# Side-chain swaps in a nanobody against a DUF771 protein

The target is a DUF771 domain-containing protein from *Schleiferilactobacillus harbinensis*: MLLGTKIEANVNGMALMIQLPTGLHVVDDEYVAEHDTALARADMAGWWTMPELVKRYHQNPTWFADNVFQVPRFMKVLRGQCVMYPREGVKGYTCEPEAFGEFMKKWFPEIAQNAIKGGKS

The starting binder is a nanobody: DVQLQESGGGSVQAGGSLTLSCTASGLTDDDDFMGWYRQAPGKERELIATIFTEDDAYYKDSVQGRFIITRDNTGDNTKSTVTLQMNRLKPEDTAVYYCNTVSVDGEDQTWGQGTRVTVSS

Structure prediction before any mutation:
């Protein structure tokens, strides 16, 4: 078995030698930020509607209505901020991908807890 | 009012195939997801596959690669037929399968009467 790249790291002034397994790489914060920005730019080429939400989060439209969009405390931070709610002439939700993605990540524990209590409440 | 006609189902041996079909009529536009949930004895009803347009299919992980959902709008925007091809069936696929339509806002939902599928070892 071949070992991967050796790298030198400095932690609080201490030099460390680290041997990576084959296929692993270390990247700096600038690389991560640049790639996160590029990915976010590609995702924002189109706003997310329900088909994208279903594919991305693996939940049906009723789940989103019951556990996210129509929960009053979530409506306060979503509607008019990062989600355009249904209105005259617009049947579904339209989400700004970056902000909505961050909302889902931030509130996941509460959303998951409510969904476990049983999708019919 | 959306109305659903289900067909297919029955009994097969493990490894066999079945095709379920569901025709929805009374649709206002092609704004609904159509698909199937299933409910095994003693378990909650679970989403297994749903489709919005022919390019927007979703599958639960446990059926990915074995089940294929397709949608055909036969020239009438108020009527749509979805087909679930179930391949390499396993005993754990035994359940009542329910056709379902859901509006893109998650507020309007119609259920079929259910079709029993039994897979024997």
């Amino acid at each position: 078995m071949l070992l991967g790249t050796k790298i030198e790291a400095n932690v609080n002034g201490m030099a460390l030698m680290i041997q990576l397994p084959t296929g692993l790489h270390v990247v700096d914060d600038e690389y991560v930020a640049e790639h996160d920005t590029a990915l976010a730019r590609a995702d924002m080429a189109g706003w997310w509607t329900m088909p994208e939400l279903v594919k991305r989060y693996h939940q049906n439209p009723t789940w989103f209505a019951d556990n996210v969009f129509q929960v009053p405390r979530f409506m306060k931070v979503l509607r008019g901020q990062c989600v355009m709610y249904p209105r005259e002439g617009v049947k579904g939700y339209t989400c700004e991908p970056e902000a909505f993605g961050e909302f889902m990540k931030k509130w996941f524990p509460e959303i998951a807890q409510n969904a476990i209590k049983g999708g019919k409440s | 009012d959306v109305q659903l006609q289900e067909s297919g189902g029955g009994s097969v041996q493990a490894g066999g195939s079945l095709t379920l079909s569901c025709t929805a009529s009374g649709l206002t536009d092609d704004d609904d997801f159509m698909g199937w949930y299933r409910q095994a004895p003693g378990k909650e009803r679970e989403l297994i596959a749903t489709i919005f347009t022919e390019d927007d299919a979703y599958y639960k992980d446990s059926v990915q690669g074995r089940f294929i959902i397709t949608r055909d709008n036969t020239g009438d925007n108020t009527k749509s037929t979805v087909t679930l091809q179930m391949n390499r069936l396993k005993p754990e696929d035994t359940a009542v399968y329910y056709c379902n339509t859901v509006s893109v806002d998650g507020e309007d939902q119609t259920w079929g009467q259910g079709t029993r599928v039994t897979v024997s070892s």

Residues are numbered sequentially along each chain, not by an antibody scheme. All structures and binding outcomes here are predictions from a scored model of the interface, not measurements.

The site combines helices and loops. The binder's Phe33 rests against target Met50, Pro51, Val54 and Pro61. Its second binding loop, CDR2, meets target Pro51, Val54, Lys55 and His58, while CDR3 reaches target Pro61, Thr62 and Lys91. Framework residues Tyr37 and Leu47 contact target Asn60.

Each step applies one or more swaps to the template, the best binder so far, and is judged against it.

## Step 1: Val104→Glu

Val104, in CDR3, lies against target Lys91. Swapping it for glutamate gives a large predicted loss, and the model finds no reliable binding pose. An acid beside a lysine looks attractive, but proximity does not guarantee a salt bridge. Why it fails on this template is unclear.

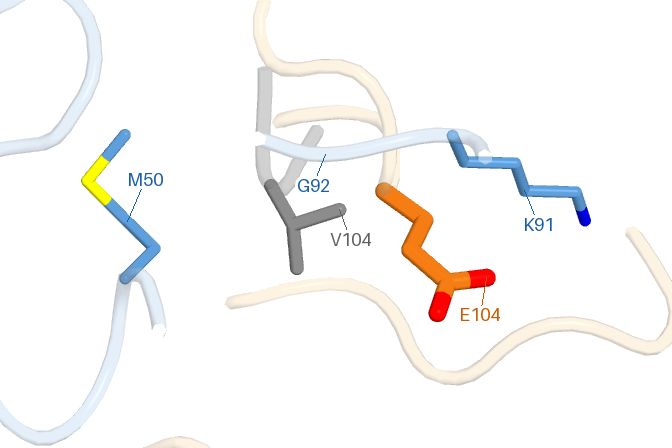
Val104→Glu overlaid on the earlier pose near target Met50, Lys91 and Gly92, with the old side chain gray, the new one orange and the target blue. The close-ups each come from a single predicted structure, whose polar contacts are dashed; only those that persist from model to model count as bonds in the text.

## Step 2: Glu107→Leu

Glu107, in CDR3, only grazes target Ala65, Gln70 and Tyr93. Leucine is predicted to strengthen binding and joins the template. It settles against target Gln70, while the binder's Asp105 gains packing and a backbone hydrogen bond with target Tyr93, and Tyr58 bonds to target His58. Replacing an unpartnered charge with a nonpolar surface probably helps the loop seat.

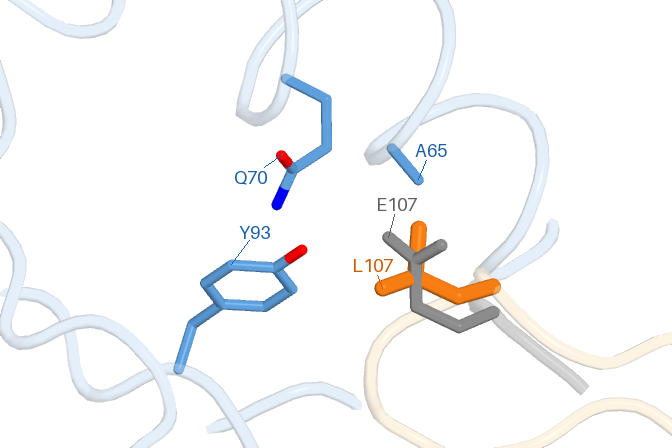
Glu107→Leu with target Ala65, Gln70 and Tyr93.

## Step 3: Ala57→Val/Val104→Gln/Gly106→Arg

Ala57, in CDR2, brushes target Lys55. In CDR3, Val104 contacts target Lys91, and Gly106 skims target Pro61, Thr62 and Ala65. The variant is far inferior by the score and has no dependable pose. Arginine may be too large for the glycine's space, but three simultaneous swaps leave the cause open.

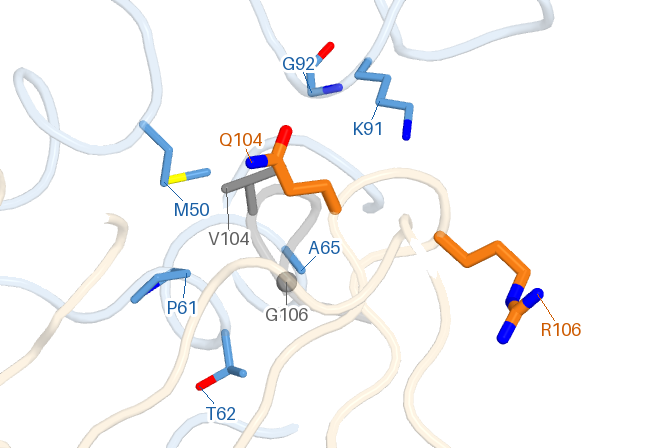
Val104→Gln and Gly106→Arg with target Met50, Pro61, Thr62, Ala65, Lys91 and Gly92.

## Step 4: Val102→Glu/Ser103→Pro/Gly106→Leu

In CDR3, Val102 leans on target Pro61, while Ser103 and Gly106 touch it lightly. Together the swaps bring a large predicted loss, leaving the pose uncertain. Each is a plausible culprit: glutamate puts charge against a nonpolar ring, proline constrains the backbone, and leucine adds bulk.

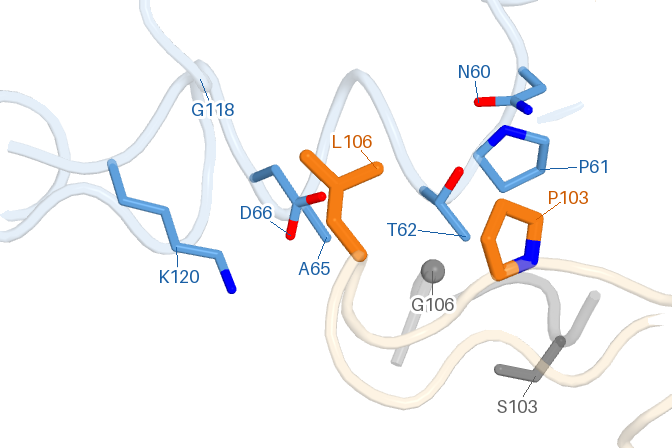
Gly106→Leu and Ser103→Pro overlaid on the earlier pose near target Asn60, Pro61, Thr62, Ala65 and Asp66.

## Step 5: Asp29→Glu/Gly106→Leu

Asp29, in CDR1, forms a salt bridge with target Lys91, and Gly106 lies beside the target's Pro61–Ala65 helix. This pair is predicted to weaken binding sharply, with no convincing pose. Glutamate keeps the charge, so suspicion falls on crowding at 106, although the longer acid could also misalign the bridge.

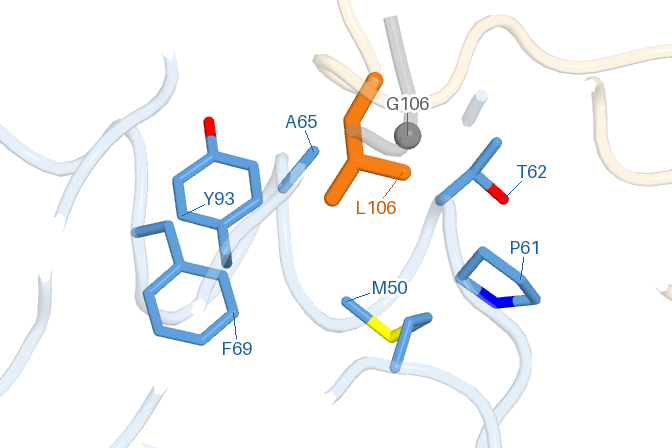
Gly106→Leu with target Met50, Pro61, Thr62, Ala65, Phe69 and Tyr93.

## Step 6: Leu107→Asp

Leu107 rests against target Gln70. With aspartate, the design is far inferior by the score and cannot be placed reliably. Both acids tried here fare worse than leucine, suggesting that this spot offers little to repay the cost of stripping water from a carboxylate.

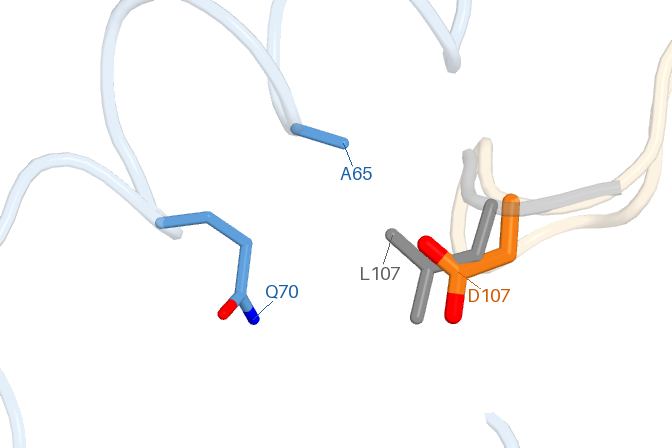
Leu107→Asp with target Ala65 and Gln70.

## Step 7: Phe33→Leu/Asp105→Ile

Phe33, in CDR1, covers target Met50, Pro51, Val54 and Pro61, while Asp105, in CDR3, holds target Tyr93. The result is a large predicted loss without a trustworthy pose. Leucine may cover the patch less fully than a flat ring, and branched isoleucine may distort the loop. Their effects cannot be separated.

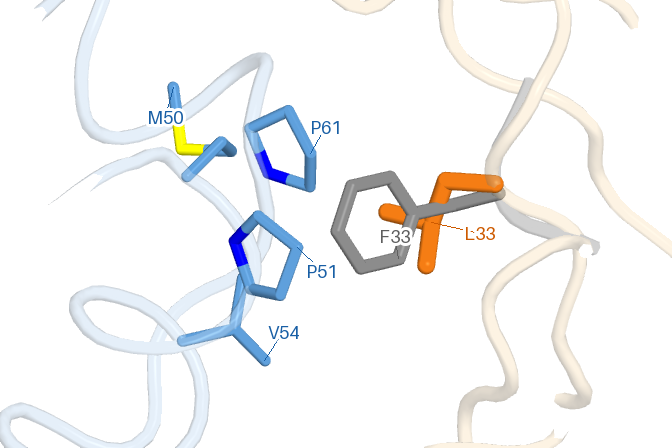
Phe33→Leu overlaid on the earlier pose near target Met50, Pro51, Val54 and Pro61.

## Step 8: Leu107→Ile

Leu107, the partner of target Gln70, becomes its isomer. Predicted binding is essentially unchanged, and the template keeps leucine. Isoleucine makes only glancing contact with target Ala65 and Gln70, so nonpolar character may matter more here than an exact fit.

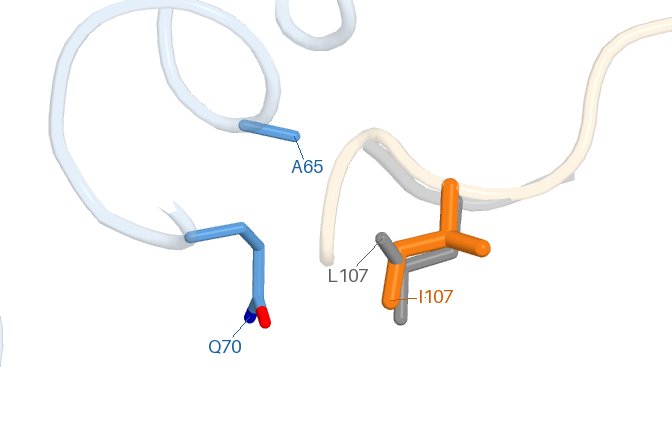
Leu107→Ile with target Ala65 and Gln70.

## Step 9: Asp32→Tyr/Val104→Glu

Asp32, in CDR1, has no consistent target contact, and Val104 lies against target Lys91. The pair yields a predicted gain, and both swaps enter the template. Tyr32 also makes no lasting contact, while Glu104 fits against target Gly92 without bridging to Lys91.

The same glutamate gave a large predicted loss in step 1, before Leu107 and Tyr32 were present. Removing those other acids may make room for a new charge, though the contacts do not establish this. A swap's value can depend on its background.

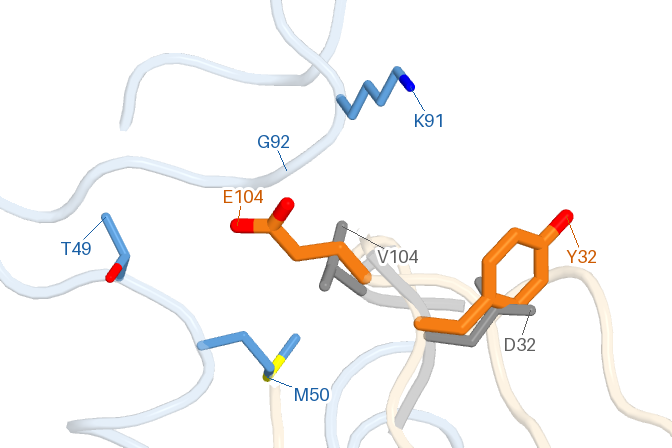
Val104→Glu and Asp32→Tyr with target Thr49, Met50, Lys91 and Gly92.

## Step 10: Glu54→Asp/Ala57→Pro/Gln109→Glu

In CDR2, Glu54 makes no regular target contact and Ala57 grazes target Lys55. Gln109, in CDR3, hydrogen-bonds to target Thr62. The variant is superior by the score and becomes the template.

Glu109 keeps the bond and adds packing against Thr62. Asp54 and Pro57 add no contacts, and the binder's Asp56 loses its packing with target Pro51. A carboxylate accepts hydrogen bonds well, and proline may steady CDR2, but no single swap can be credited.

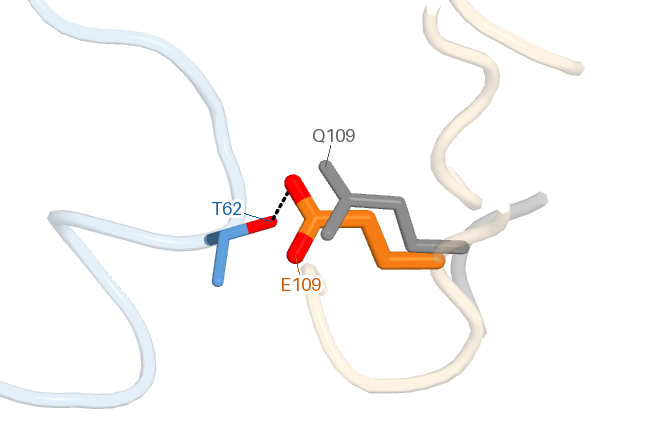
Gln109→Glu with target Thr62.

## Step 11: Ser103→Asp

Ser103, in CDR3, lightly touches target Pro61. Aspartate is predicted to weaken binding. It skirts target Pro61 and Lys91 without forming a salt bridge, and the binder's Leu107 loses its fit against target Gln70. Another acid beside Glu104 and Asp105 may shift the loop.

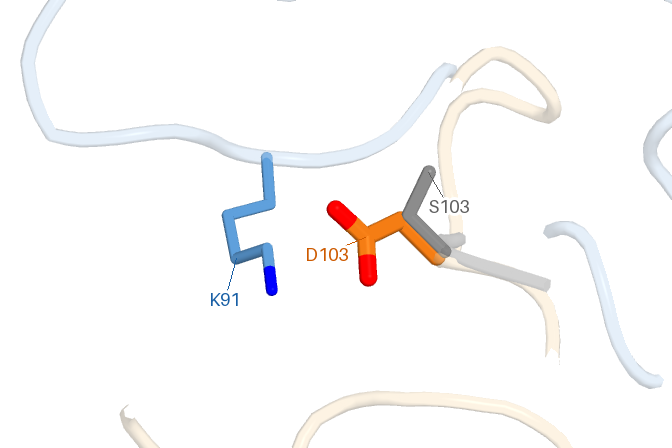
Ser103→Asp with target Lys91.

## Step 12: Asp31→Pro/Asp56→Phe

Asp31, in CDR1, lies along target Lys91 and forms a salt bridge with it. Asp56, in CDR2, has a backbone hydrogen bond to target Lys55. A large predicted loss follows.

Phe56 reaches target Pro51 and the binder's Asp30 meets Lys91, but the bridges from both Asp31 and Asp29 disappear. So do the bond to Lys55, the Asn100 bond to target Asn60 and the Leu107 contact with target Gln70. The new packing apparently cannot replace this polar network.

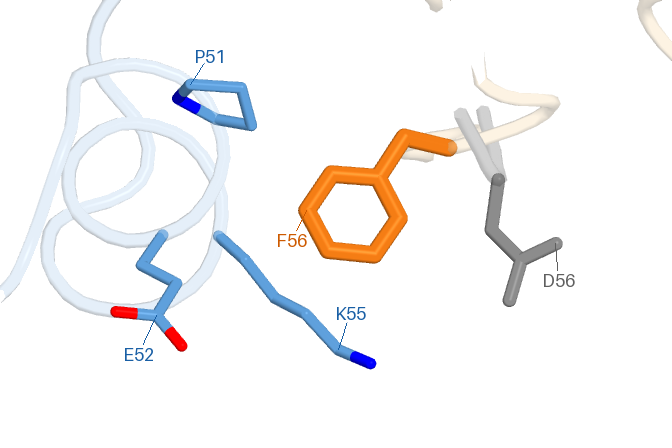
Asp56→Phe with target Pro51, Glu52 and Lys55.

## Step 13: Gly106→Ala/Leu107→Ile

Gly106 skims target Pro61, Thr62 and Ala65, and Leu107 contacts target Gln70. The variant is far inferior by the score. Ala106 presses against Pro61 and Thr62, Ile107 loses steady contact, and the binder's Asp105 leaves target Tyr93 for Pro86. Asp31 also loses packing with target Lys91.

Isoleucine alone was neutral on an earlier template, so alanine is the likelier cause. Even a methyl group may displace this loop.

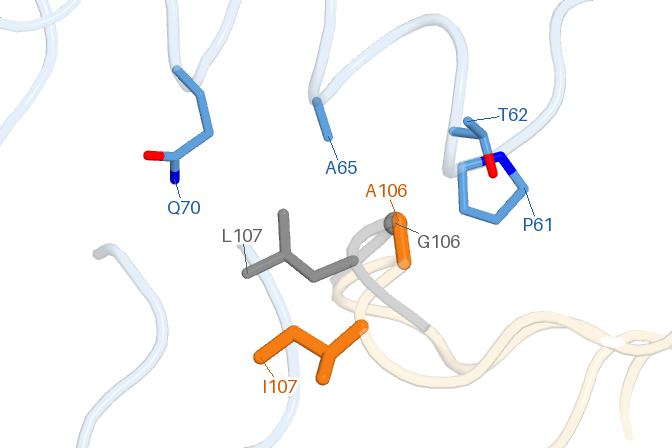
Gly106→Ala and Leu107→Ile with target Pro61, Thr62, Ala65 and Gln70.

## Step 14: Thr50→Gln/Asp55→Ser/Gly106→Arg

All three residues make only light contact: in CDR2, Thr50 with target Val54 and Asn60 and Asp55 with target Pro51 and Lys55, and in CDR3, Gly106 with the target's Pro61–Ala65 helix. The swaps are predicted to weaken binding greatly, and no clear pose emerges. Crowding at 106 again fits, though the CDR2 changes may contribute.

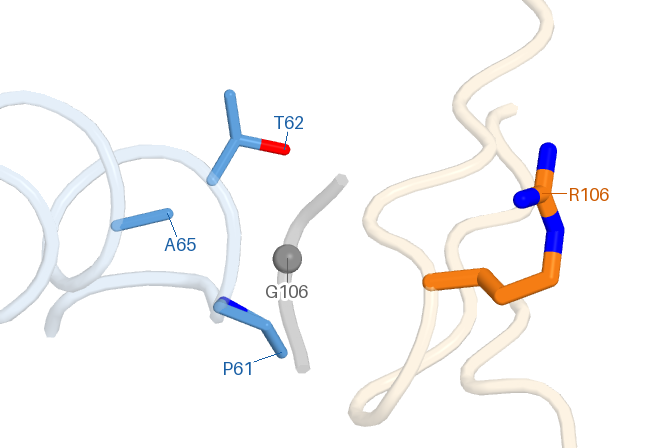
Gly106→Arg overlaid on the earlier pose near target Pro61, Thr62 and Ala65.

## Step 15: Phe33→Asp

Phe33 spans the nonpolar patch of target Met50, Pro51, Val54 and Pro61. Aspartate alone produces a large predicted loss, with no credible pose. A short, charged side chain probably leaves the patch uncovered and finds no partner there.

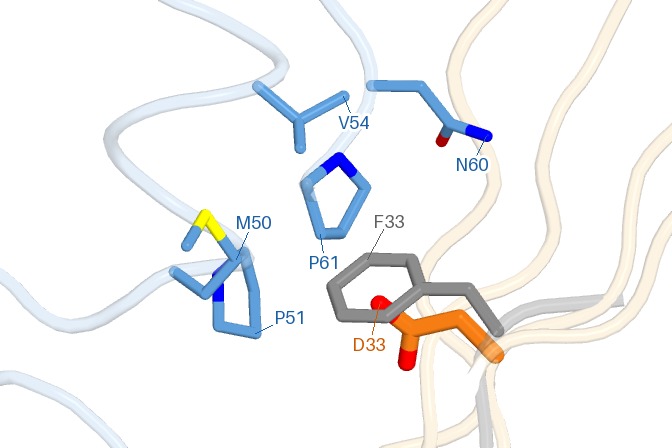
Phe33→Asp overlaid on the earlier pose near target Met50, Pro51, Val54, Asn60 and Pro61.

## Step 16: Phe52→Val/Tyr58→Pro/Glu109→Asn

In CDR2, Phe52 contacts target Pro51, while Tyr58 lies along target Val54, Lys55 and His58 and hydrogen-bonds to the histidine. Glu109 holds target Thr62. This combination is far inferior by the score.

Val52 and Pro58 keep their packing partners, but the bonds to His58 and Thr62 vanish. Although Glu104 gains target Met50, Leu47 and Asn100 release target Asn60, and Leu107 releases target Gln70. The shorter side chains seem to preserve touch while giving up the bonds that align the interface.

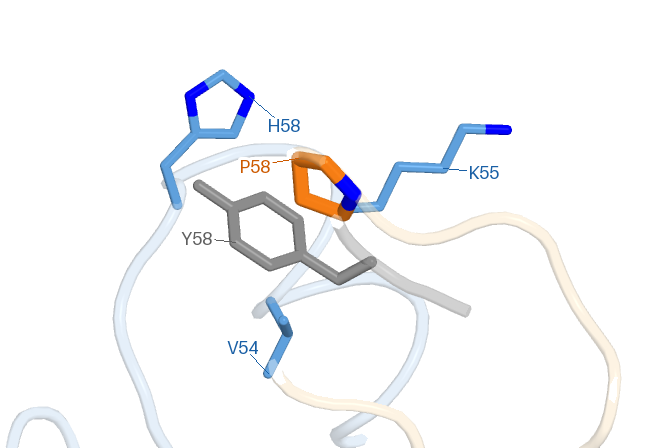
Tyr58→Pro with target Val54, Lys55 and His58.

## Step 17: Phe52→Pro/Asp105→Gly

Phe52 rests on target Pro51, and Asp105 has both packing and a backbone hydrogen bond with target Tyr93. The outcome is a predicted loss. Pro52 still meets Pro51, and Gly105 keeps the bond but not the packing.

Elsewhere, Asp30 replaces Asp31 in bridging to target Lys91, Asp55 and Glu104 gain packing, and Leu107 leaves target Gln70. Glycine may loosen CDR3, or proline may reshape CDR2.

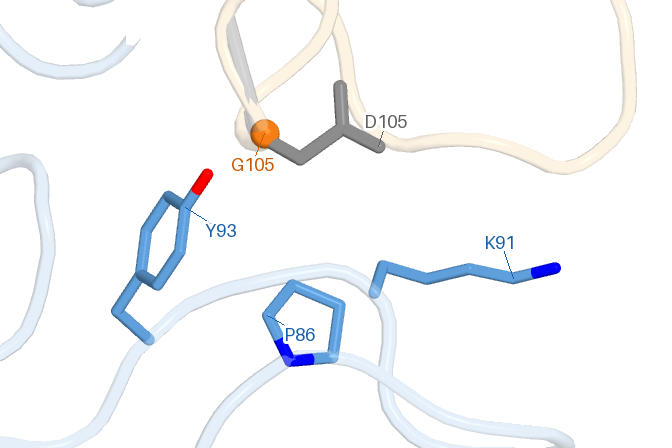
Asp105→Gly with target Pro86, Lys91 and Tyr93.

## Step 18: Asp29→Glu/Phe33→Trp/Tyr58→Val

Asp29 bridges to target Lys91, Phe33 covers the nonpolar patch, and Tyr58 bonds to target His58. These swaps are predicted to weaken binding substantially. Trp33 reaches the same residues as phenylalanine, but Val58 loses His58, and neither Glu29 nor Asp31 bridges to Lys91. Glu104 shifts from target Gly92 to Lys91. The lost polar contacts could explain the result, although the larger ring may help displace them.

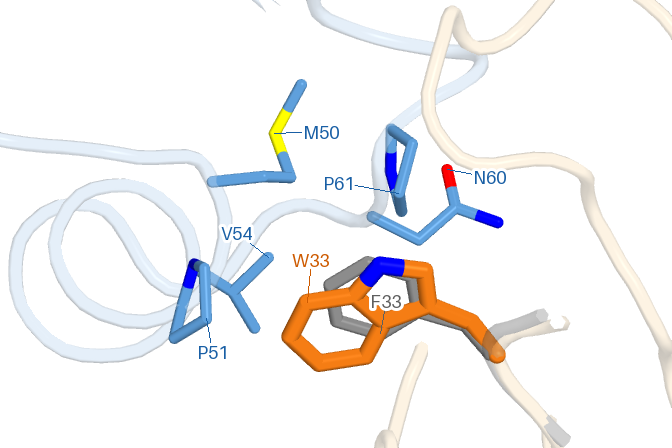
Phe33→Trp with target Met50, Pro51, Val54, Asn60 and Pro61.

## The resulting design

The best design is the template from step 10, carrying Asp32→Tyr/Glu54→Asp/Ala57→Pro/Val104→Glu/Glu107→Leu/Gln109→Glu. It is far superior to the start by the score, and its interface is modelled with confidence.

Its sequence is: DVQLQESGGGSVQAGGSLTLSCTASGLTDDDYFMGWYRQAPGKERELIATIFTDDDPYYKDSVQGRFIITRDNTGDNTKSTVTLQMNRLKPEDTAVYYCNTVSEDGLDETWGQGTRVTVSS

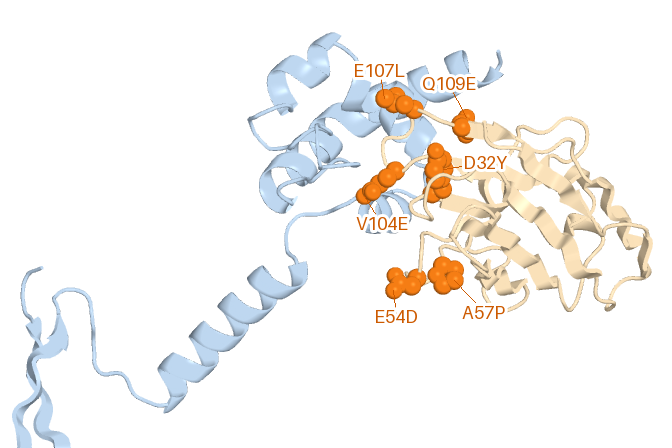
The final complex, with the target pale blue, the binder pale orange and side chains that differ from the start as orange spheres.

## What this target wants

The predictions favor a nonpolar center: Phe33 over target Met50, Pro51, Val54 and Pro61, flanked by Phe52 and Val102. They also favor leucine or isoleucine at 107, near target Gln70.

Around that center, the preferred design pairs Asp29 and Asp31 with target Lys91, Tyr58 with target His58, and Glu109 with target Thr62. Tyr37, Leu47 and Asn100 surround target Asn60, while Asp56 and Asp105 make backbone hydrogen bonds with target Lys55 and Tyr93. Most of these positions are tested only in combination or not at all, so their individual needs are less certain.

The predictions disfavor acids at 33, 103 and 107, and support Glu104 only alongside Tyr32 and Leu107. They also argue for keeping glycine at 106, since every variant with a side chain there, always among other swaps, shows a large predicted loss. New packing is a poor trade in these models when it costs the surrounding hydrogen bonds and salt bridges.